# Designing a minibinder against a Skermanella DUF6194 family protein

Target, a DUF6194 family protein from Skermanella (possibly one domain of it): MDTCAEVRVIPRPGQDEYFYNPEDCLEQGTHMATLKRKDGKSDKGSRLDRKGLFRLDLGVPRETYVELFGRLRKIPSKGGVIAGPWDFTMIDTLMPHPSYGWDGWVSVIIPSAKTFQEECRPLIGLAHGRAVARFDERAGKNVSG

Starting minibinder: MTFREFFDSATPEQFAQAIAVAIEWSGNGNKYLSKRAEKYLKKLEKDFPGAEELLKAFASGEASDNQ

The two are predicted to dock like this:
């Protein structure tokens, strides 16, 4: 078996998606992060079709999300955004993901250096950890000491 | 080069490419990049000498703005 990357990128129209998928055990693995450049069919709340934008999306553990934003929000209507006080078009502002904030996803449009170093970097690590845990559960792997 | 110097000079696109490299390295122990991320890193290193070292340090949690 060839040595493979554990985190893999899947390019899609308008975005790159990052999955934890060691040894290709699952079809796509567990979605960890997205770098999104354009609005999608079901994900338009950030209005990314504006010039020169990208959004970093991270799937963080439930306890991390609750610490940041309180309770997980309800699943919105198809094509809609979660309820809450957030302006999903603001840059450099960590907030719940407009479409997937019900599943522990957070997002930031064009983070500043400070936001990236202080908030995004630790959240990338937590998103990786969540993806590993979910992958192991889906693959039926035992957690053995 | 510091993260602040990089961010002051990088376009949003260059920054997104740097983040892509950091995501892959953070999850792959600085061992692997996809062909896509390898191309990003080559471009970044041309425009920002020292970018590879900076991004490896960032991905491992050792990045510093101080020197």
């Amino acid at each position: 078996m060839d040595t493979c990357a554990e985190v893999r990128v899947i390019p899609r129209p308008g975005q790159d998606e990052y999955f934890y998928n060691p040894e290709d055990c699952l079809e796509q693995g567990t979605h960890m992060a997205t770098l999104k450049r354009k609005d999608g069919k079901s994900d338009k709340g950030s209005r990314l079709d504006r010039k020169g934008l990208f959004r970093l999306d991270l799937g963080v553990p439930r306890e991390t999300y609750v610490e940041l934003f309180g309770r997980l929000r309800k699943i919105p209507s198809k094509g809609g955004v979660i309820a809450g006080p957030w302006d999903f078009t603001m840059i450099d502002t960590l907030m719940p993901h407009p479409s997937y904030g019900w599943d522990g996803w957070v997002s930031v449009i064009i983070p500043s250096a400070k936001t990236f170093q202080e908030e995004c970097r630790p959240l990338i690590g937590l998103a990786h950890g969540r993806a590993v845990a979910r992958f192991d559960e889906r693959a039926g792997k035992n957690v053995s000491g | 080069m510091t993260f602040r110097e990089f961010f002051d000079s990088a376009t949003p696109e260059q920054f997104a490419q740097a983040i892509a490299v950091a995501i892959e390295w953070s999850g792959n122990g600085n061992k692997y990049l996809s062909k896509r991320a390898e191309k990003y890193l080559k471009k970044l290193e041309k425009d920002f000498p020292g970018a590879e070292e900076l991004l490896k340090a960032f991905a491992s949690g050792e990045a510093s703005d101080n020197q």

Every structure and effect described here is a computational prediction, judged at the binding interface rather than measured.

1. With Phe7→Trp, the binder is predicted to bind more tightly. In its first helix, Phe7 rests against the target's Ala113 and Phe116. Tryptophan keeps those contacts, reaches Ser112 and hydrogen-bonds to the backbone of Pro111. The broader ring and its polar group may both help. This design becomes the running best.

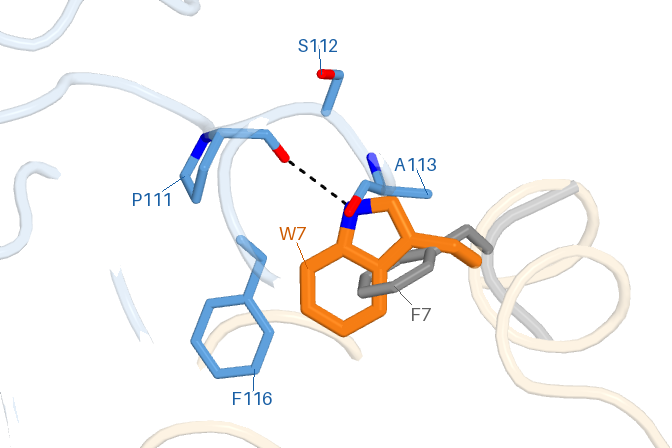
Phe7→Trp beside the target's Pro111, Ser112, Ala113 and Phe116, with the old side chain gray, the new one orange and target residues blue. Each close-up shows one of several predicted models, with close polar atoms joined by dashes; the discussion ignores those that don't recur across predictions.

2. Ala16→Glu is predicted to be harmless but no improvement, and is not kept. In the binder's second helix, alanine touches the target's Phe54. Glutamate also reaches Leu35 and forms a salt bridge with Arg37. However, the binder's Glu13 loses its own bridge to that arginine, so the change probably just trades one charge pair for another.

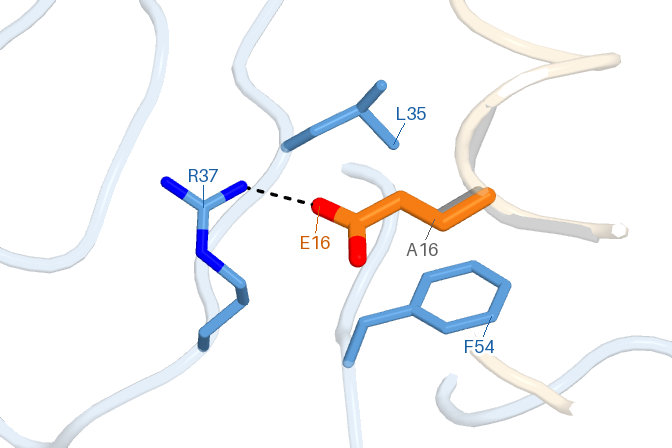
Ala16→Glu near the target's Leu35, Arg37 and Phe54.

3. Pro12→Val is a predicted loss, and proline stays. Pro12 only grazes the target's Gly52 and Phe54, whereas valine sits against Phe54 and Ile110, so the contacts do not explain the result. Proline often suits the start of a helix, and may be helping to shape the binder's second one.

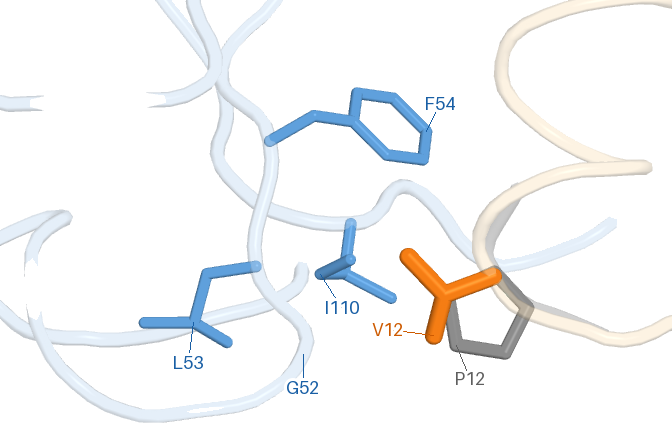
Pro12→Val near the target's Gly52, Phe54 and Ile110.

4. Asn66→His makes essentially no predicted difference and is dropped. The position lies in the binder's tail, where neither side chain keeps steady contact with the target.

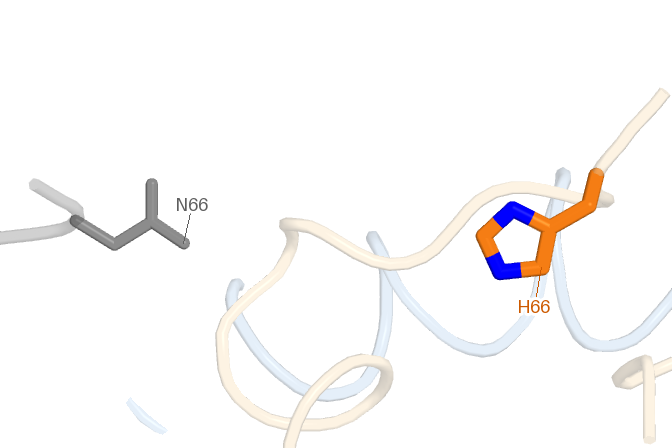
Asn66→His, with the old binder laid onto the new pose and no target residue close enough to draw.

5. Ile23→Tyr/Glu24→Val/Tyr32→His is predicted to be severely damaging and is discarded. In the running best, the binder's Ile23 and Glu24 lean on the target's Tyr18, and its loop residue Tyr32 touches Ala5. With all three replaced, the binder has no reliable predicted placement. Crowding around Tyr18 is conceivable, but no single change can be blamed.

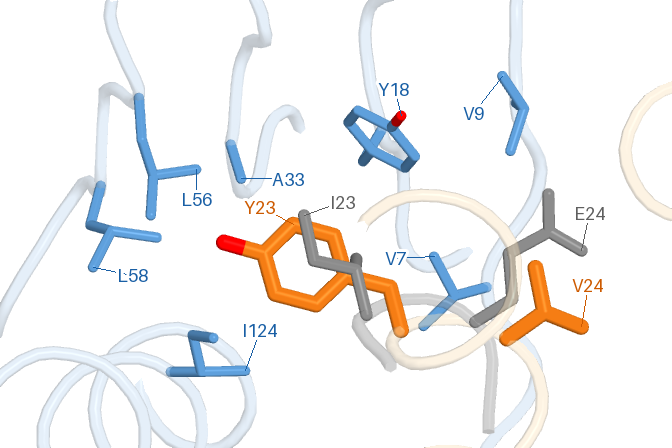
Ile23→Tyr and Glu24→Val amid target residues including Val7, Val9 and Tyr18.

6. Ser26→Met is computed to be favorable. Serine, late in the binder's second helix, hardly reaches the target's Ile124. Methionine lies against both Ile124 and Arg121, and its long, flexible side chain probably covers nonpolar surface that serine leaves open. The running best now carries Trp7 and Met26.

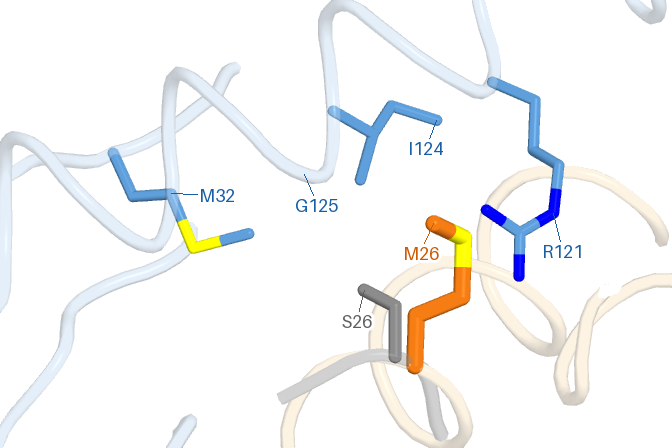
Ser26→Met beside the target's Arg121 and Ile124.

7. With Gly27→Ala, the binder is predicted to bind more weakly, so glycine stays. Gly27 just skims the target's Glu6, Val7 and His128. The added methyl group meets Val7 and His128, but the binder's neighboring Asn28 loses its side-on contact with Val7. There may be too little room here for a side chain.

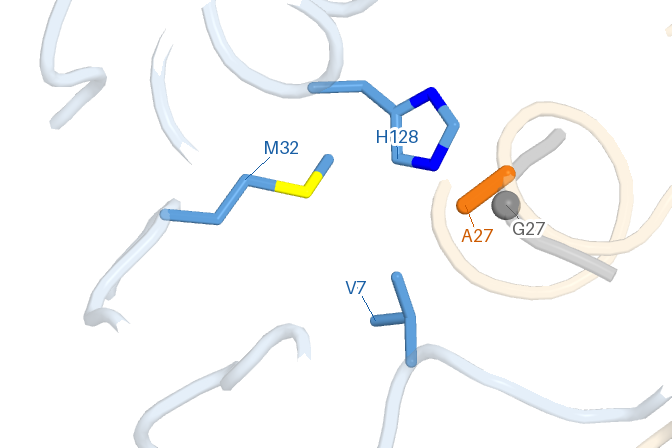
Gly27→Ala near the target's Val7, Met32 and His128.

8. Ala16→Glu, now alongside Met26, is predicted to be neutral and is not adopted. Glutamate again adds the target's Leu35 and Arg37 to alanine's contact with Phe54, and again takes the salt bridge from the binder's Glu13. The binder's Pro12 also slips away from the target's Ile110.

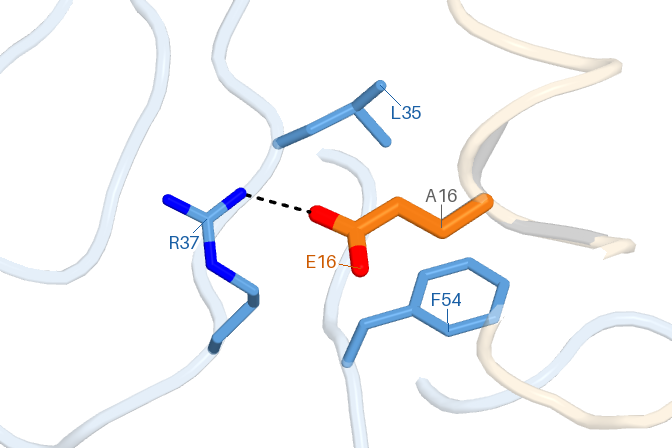
Ala16→Glu near the target's Leu35, Arg37 and Phe54.

9. Trp7→Tyr/Phe15→Arg/Ala16→Glu is a predicted gain. Tyrosine preserves tryptophan's contacts, including the hydrogen bond to the target's Pro111 backbone, and also rests against that proline. Arg15 keeps phenylalanine's contact with the target's Phe54 but gives up Ile110, while Glu16 takes over the bridge to Arg37. Nearby, the binder's Arg4 and Ile19 pick up the target's Ala113 and Pro111, respectively.

Glu16 alone has shown no benefit, which points toward the other two changes or the combination, though neither of those is tested by itself. All three join Met26 in the running best.

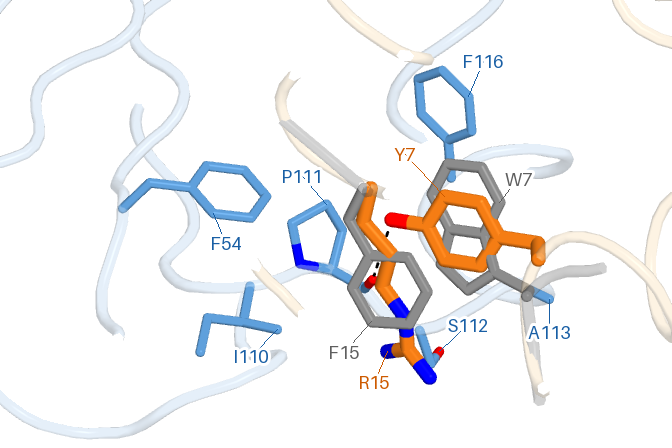
Trp7→Tyr and Phe15→Arg near the target's Phe54, Ile110, Pro111 and Phe116.

10. Tyr7→Leu is predicted to be tolerated, without displacing the running best. Leucine holds on to the target's Ala113 and Phe116 but loses Ser112 and Pro111, hydrogen bond included. The binder's Asp8 now bonds to the target's Ala113 backbone, and Arg15 reaches Ile110, which may compensate. An aromatic ring appears dispensable in this setting.

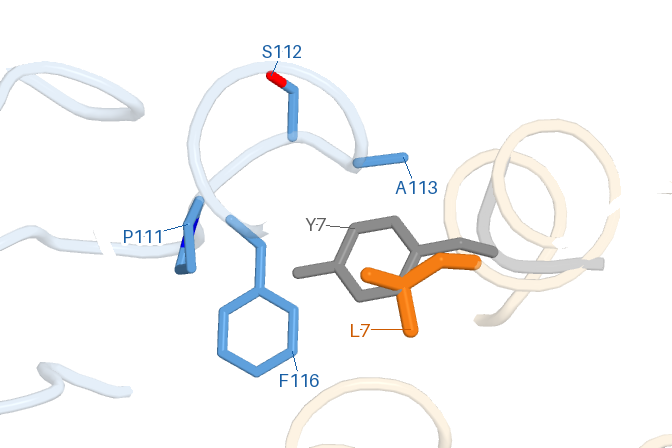
Tyr7→Leu beside the target's Pro111, Ser112, Ala113 and Phe116.

11. Glu24→Leu leaves predicted binding about level and is set aside. Glutamate touches the target's Tyr18, and leucine adds the nonpolar Val7 and Val9. Meanwhile Arg36, in the binder's third helix, stops resting on the target's Pro11 and Asp16, perhaps cancelling the benefit.

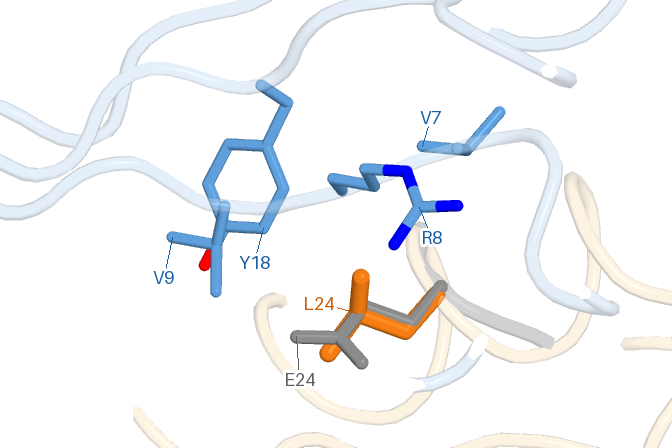
Glu24→Leu near the target's Val7, Val9 and Tyr18.

12. Ala20→Val/Tyr40→Phe/Phe58→Met is computed to be unfavorable and is not carried forward. Like alanine, Val20 only brushes the target's Tyr18 and Leu35, and Phe40 loses tyrosine's faint contact with Asp16. In the binder's fourth helix, Met58 retains the target's Phe116 and Arg121 but misses Gln117. The binder's Tyr7 also loses Phe116, and its Glu24 loses Tyr18. A looser fit around Phe116 is plausible, but the changes cannot be separated.

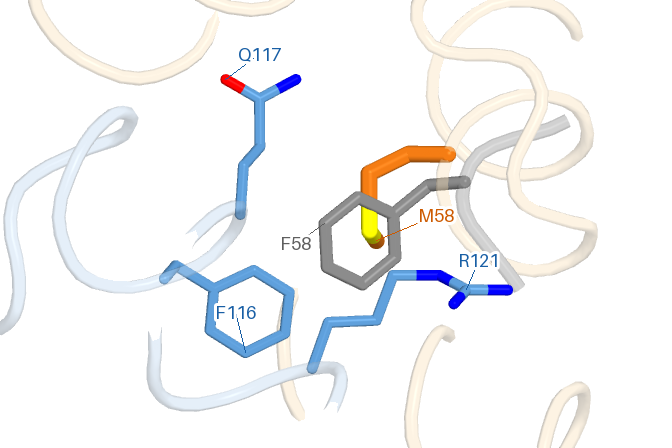
Phe58→Met beside the target's Phe116, Gln117 and Arg121.

13. Tyr7→Phe is predicted to be harmless, with no gain, so tyrosine remains. The ring still meets the target's Ser112, Ala113 and Phe116, but without the hydroxyl it cannot bond to Pro111. The binder's Arg15 takes up that backbone bond, and Asp8 bonds to the target's Ala113. Such backup may explain why phenylalanine suffices here although it trailed tryptophan before Arg15 arrived.

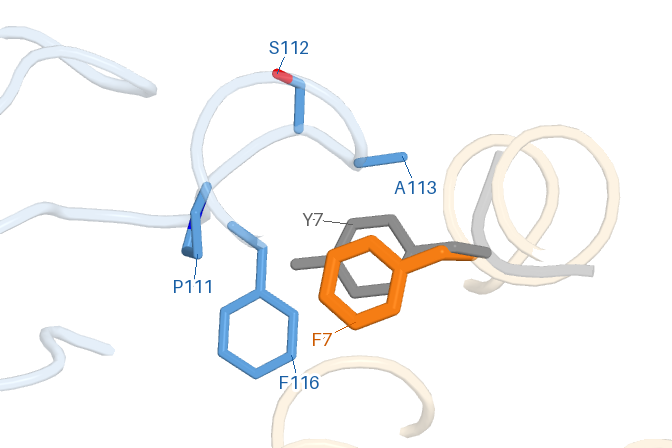
Tyr7→Phe beside the target's Pro111, Ser112, Ala113 and Phe116.

14. With Met26→Tyr, the binder is predicted to bind about as tightly, and methionine is retained. Tyrosine covers the target's Arg121 and Ile124 and extends to Gly125 and His128. Covering the first two seems to be what counts, since the extra reach brings no clear return.

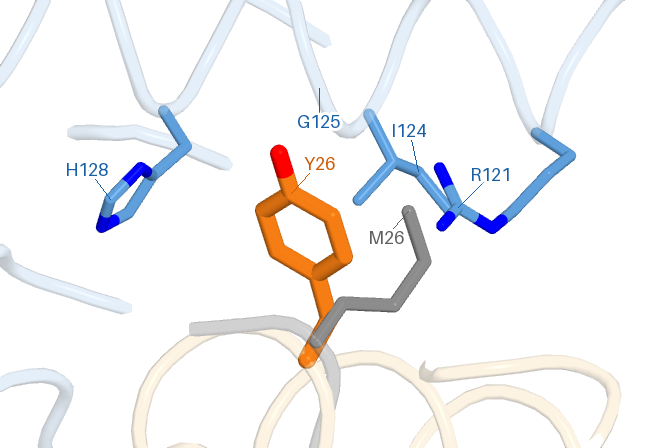
Met26→Tyr along the target's Arg121, Ile124, Gly125 and His128.

15. Phe3→Trp/Tyr7→Phe/Glu16→Met is predicted to be tolerated, but the running best stands. Trp3 keeps the target's Phe116 and loses Gln117. Phe7 again leaves the Pro111 hydrogen bond to the binder's Arg15. Met16 touches the target's Leu35, Arg37 and Phe54 as glutamate does, shedding both the salt bridge and a potentially repulsive approach to Asp16. Small gains and losses could be offsetting each other.

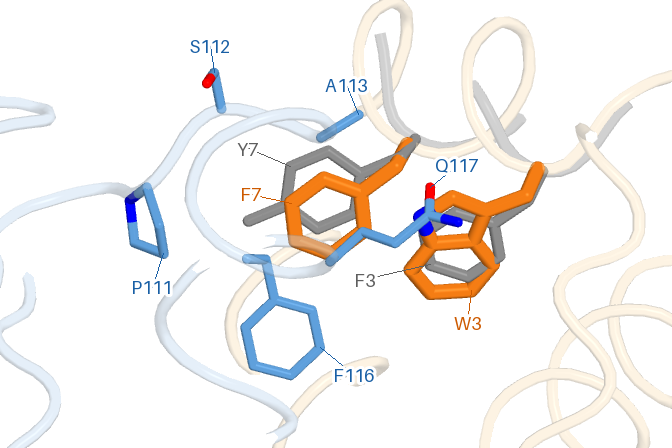
Phe3→Trp and Tyr7→Phe near the target's Pro111, Ala113, Phe116 and Gln117.

16. Tyr7→Ser/Arg15→Ile/Gly27→Phe is predicted to be harmful and is left behind. Of tyrosine's partners on the target, serine keeps only Ala113. Ile15 touches Phe54 as arginine does. Phe27 reaches the target's Val7, Met32, Ile124 and His128, yet the binder's Ile19 loses Leu56 and its Glu24 loses Tyr18. Bulk at position 27 may prop the helix away, in keeping with design 7, but the shrunken side chain at position 7 is also a suspect.

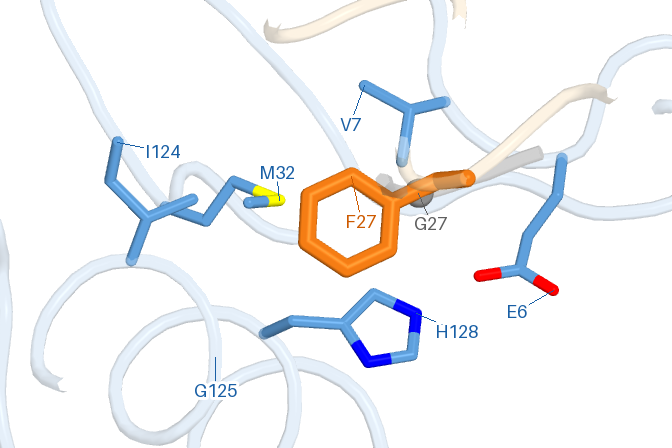
Gly27→Phe among the target's Val7, Met32, Ile124 and His128.

17. Glu16→Ala is computed to be neutral, and glutamate stays in the running best. Alanine touches only the target's Phe54, and the binder's Glu13 resumes the salt bridge with Arg37. This reversal suggests that the predicted gain in design 9 comes from Tyr7, Arg15 or both.

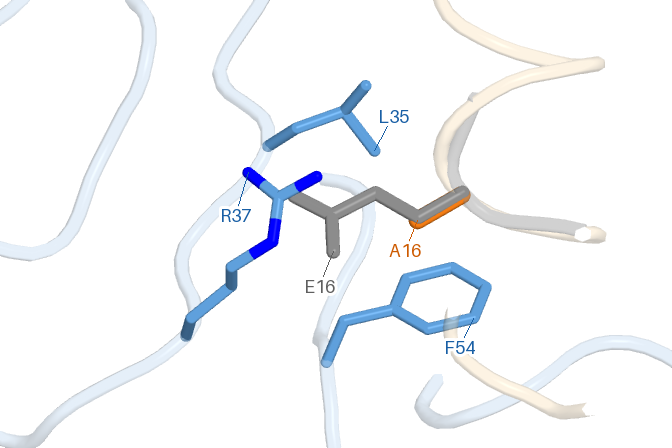
Glu16→Ala near the target's Leu35, Arg37 and Phe54.

18. Tyr7→Arg is a large predicted loss and is rejected. Tyrosine nestles against the target's stretch from Pro111 to Phe116, but with arginine the binder cannot be placed with confidence. A positive charge probably sits poorly on this largely nonpolar patch.

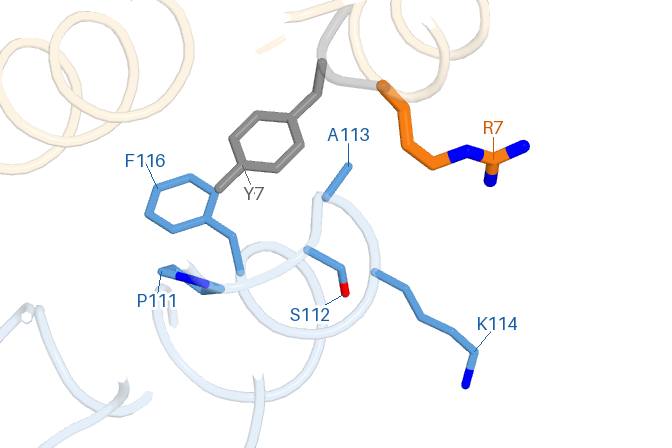
Tyr7→Arg near the target's Pro111, Ala113, Lys114 and Phe116.

19. With Tyr7→Lys, the binder is predicted to bind far more weakly, and tyrosine stays. Lysine makes no lasting contact with the target, and the whole binder shifts. Its Phe3 leaves the target's Phe116, and its Arg4 leaves Ala113. As with arginine, the likely cost is putting a charge where a hydrophobic side chain anchors the first helix.

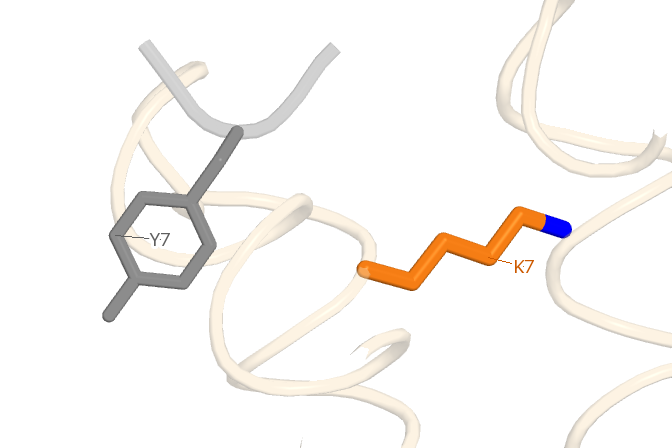
Tyr7→Lys, with the old binder laid onto the new pose and no target residue close enough to draw.

The best design overall is design 9, which differs from the start by Phe7→Tyr/Phe15→Arg/Ala16→Glu/Ser26→Met. It is predicted to bind far more tightly than the starting minibinder, with a confidently modelled interface.

Final sequence: MTFREFYDSATPEQREQAIAVAIEWMGNGNKYLSKRAEKYLKKLEKDFPGAEELLKAFASGEASDNQ

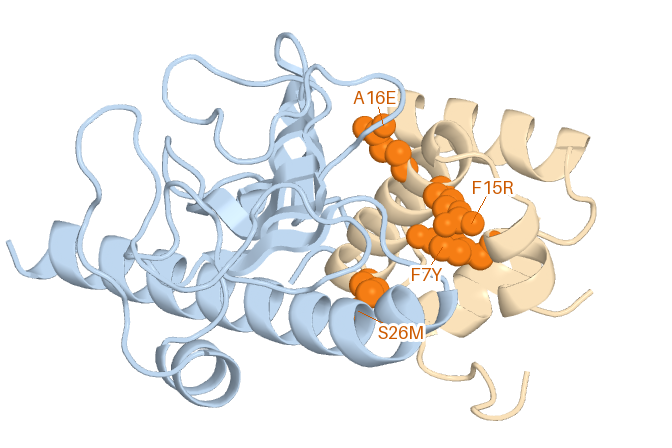
The final complex, with the target pale blue, the binder pale orange and the side chains that differ from the start as orange spheres.

For this target, the predictions favor a hydrophobic core around its Phe116 and Phe54. Binder residues Phe3, Tyr7, Ile19 and Phe58 converge on Phe116, while Pro12, Arg15, Glu16 and Ile19 meet Phe54. Position 7 needs a sizable, uncharged side chain: tyrosine and tryptophan offer a hydrogen bond to the target's Pro111, and phenylalanine or leucine serves when binder neighbors supply backbone bonds. Position 26 does best with something large, such as methionine or tyrosine, across the target's Arg121 and Ile124.

Toward the edges, the binder's Ile23 and Glu24 meet the target's Tyr18, Asn28 bonds to the backbone of Glu6 and Val7, and Arg36 pairs with Asp16, though none is shown individually to be essential. Binder positions 16 and 24 allow some variety, and one acidic partner for the target's Arg37 seems enough.

The predictions argue most strongly against a positive charge at binder position 7 and the combined replacement of Ile23, Glu24 and Tyr32. They also favor leaving Pro12 and Gly27 alone, since both can be replaced by residues that touch more of the target and still give weaker predicted binding.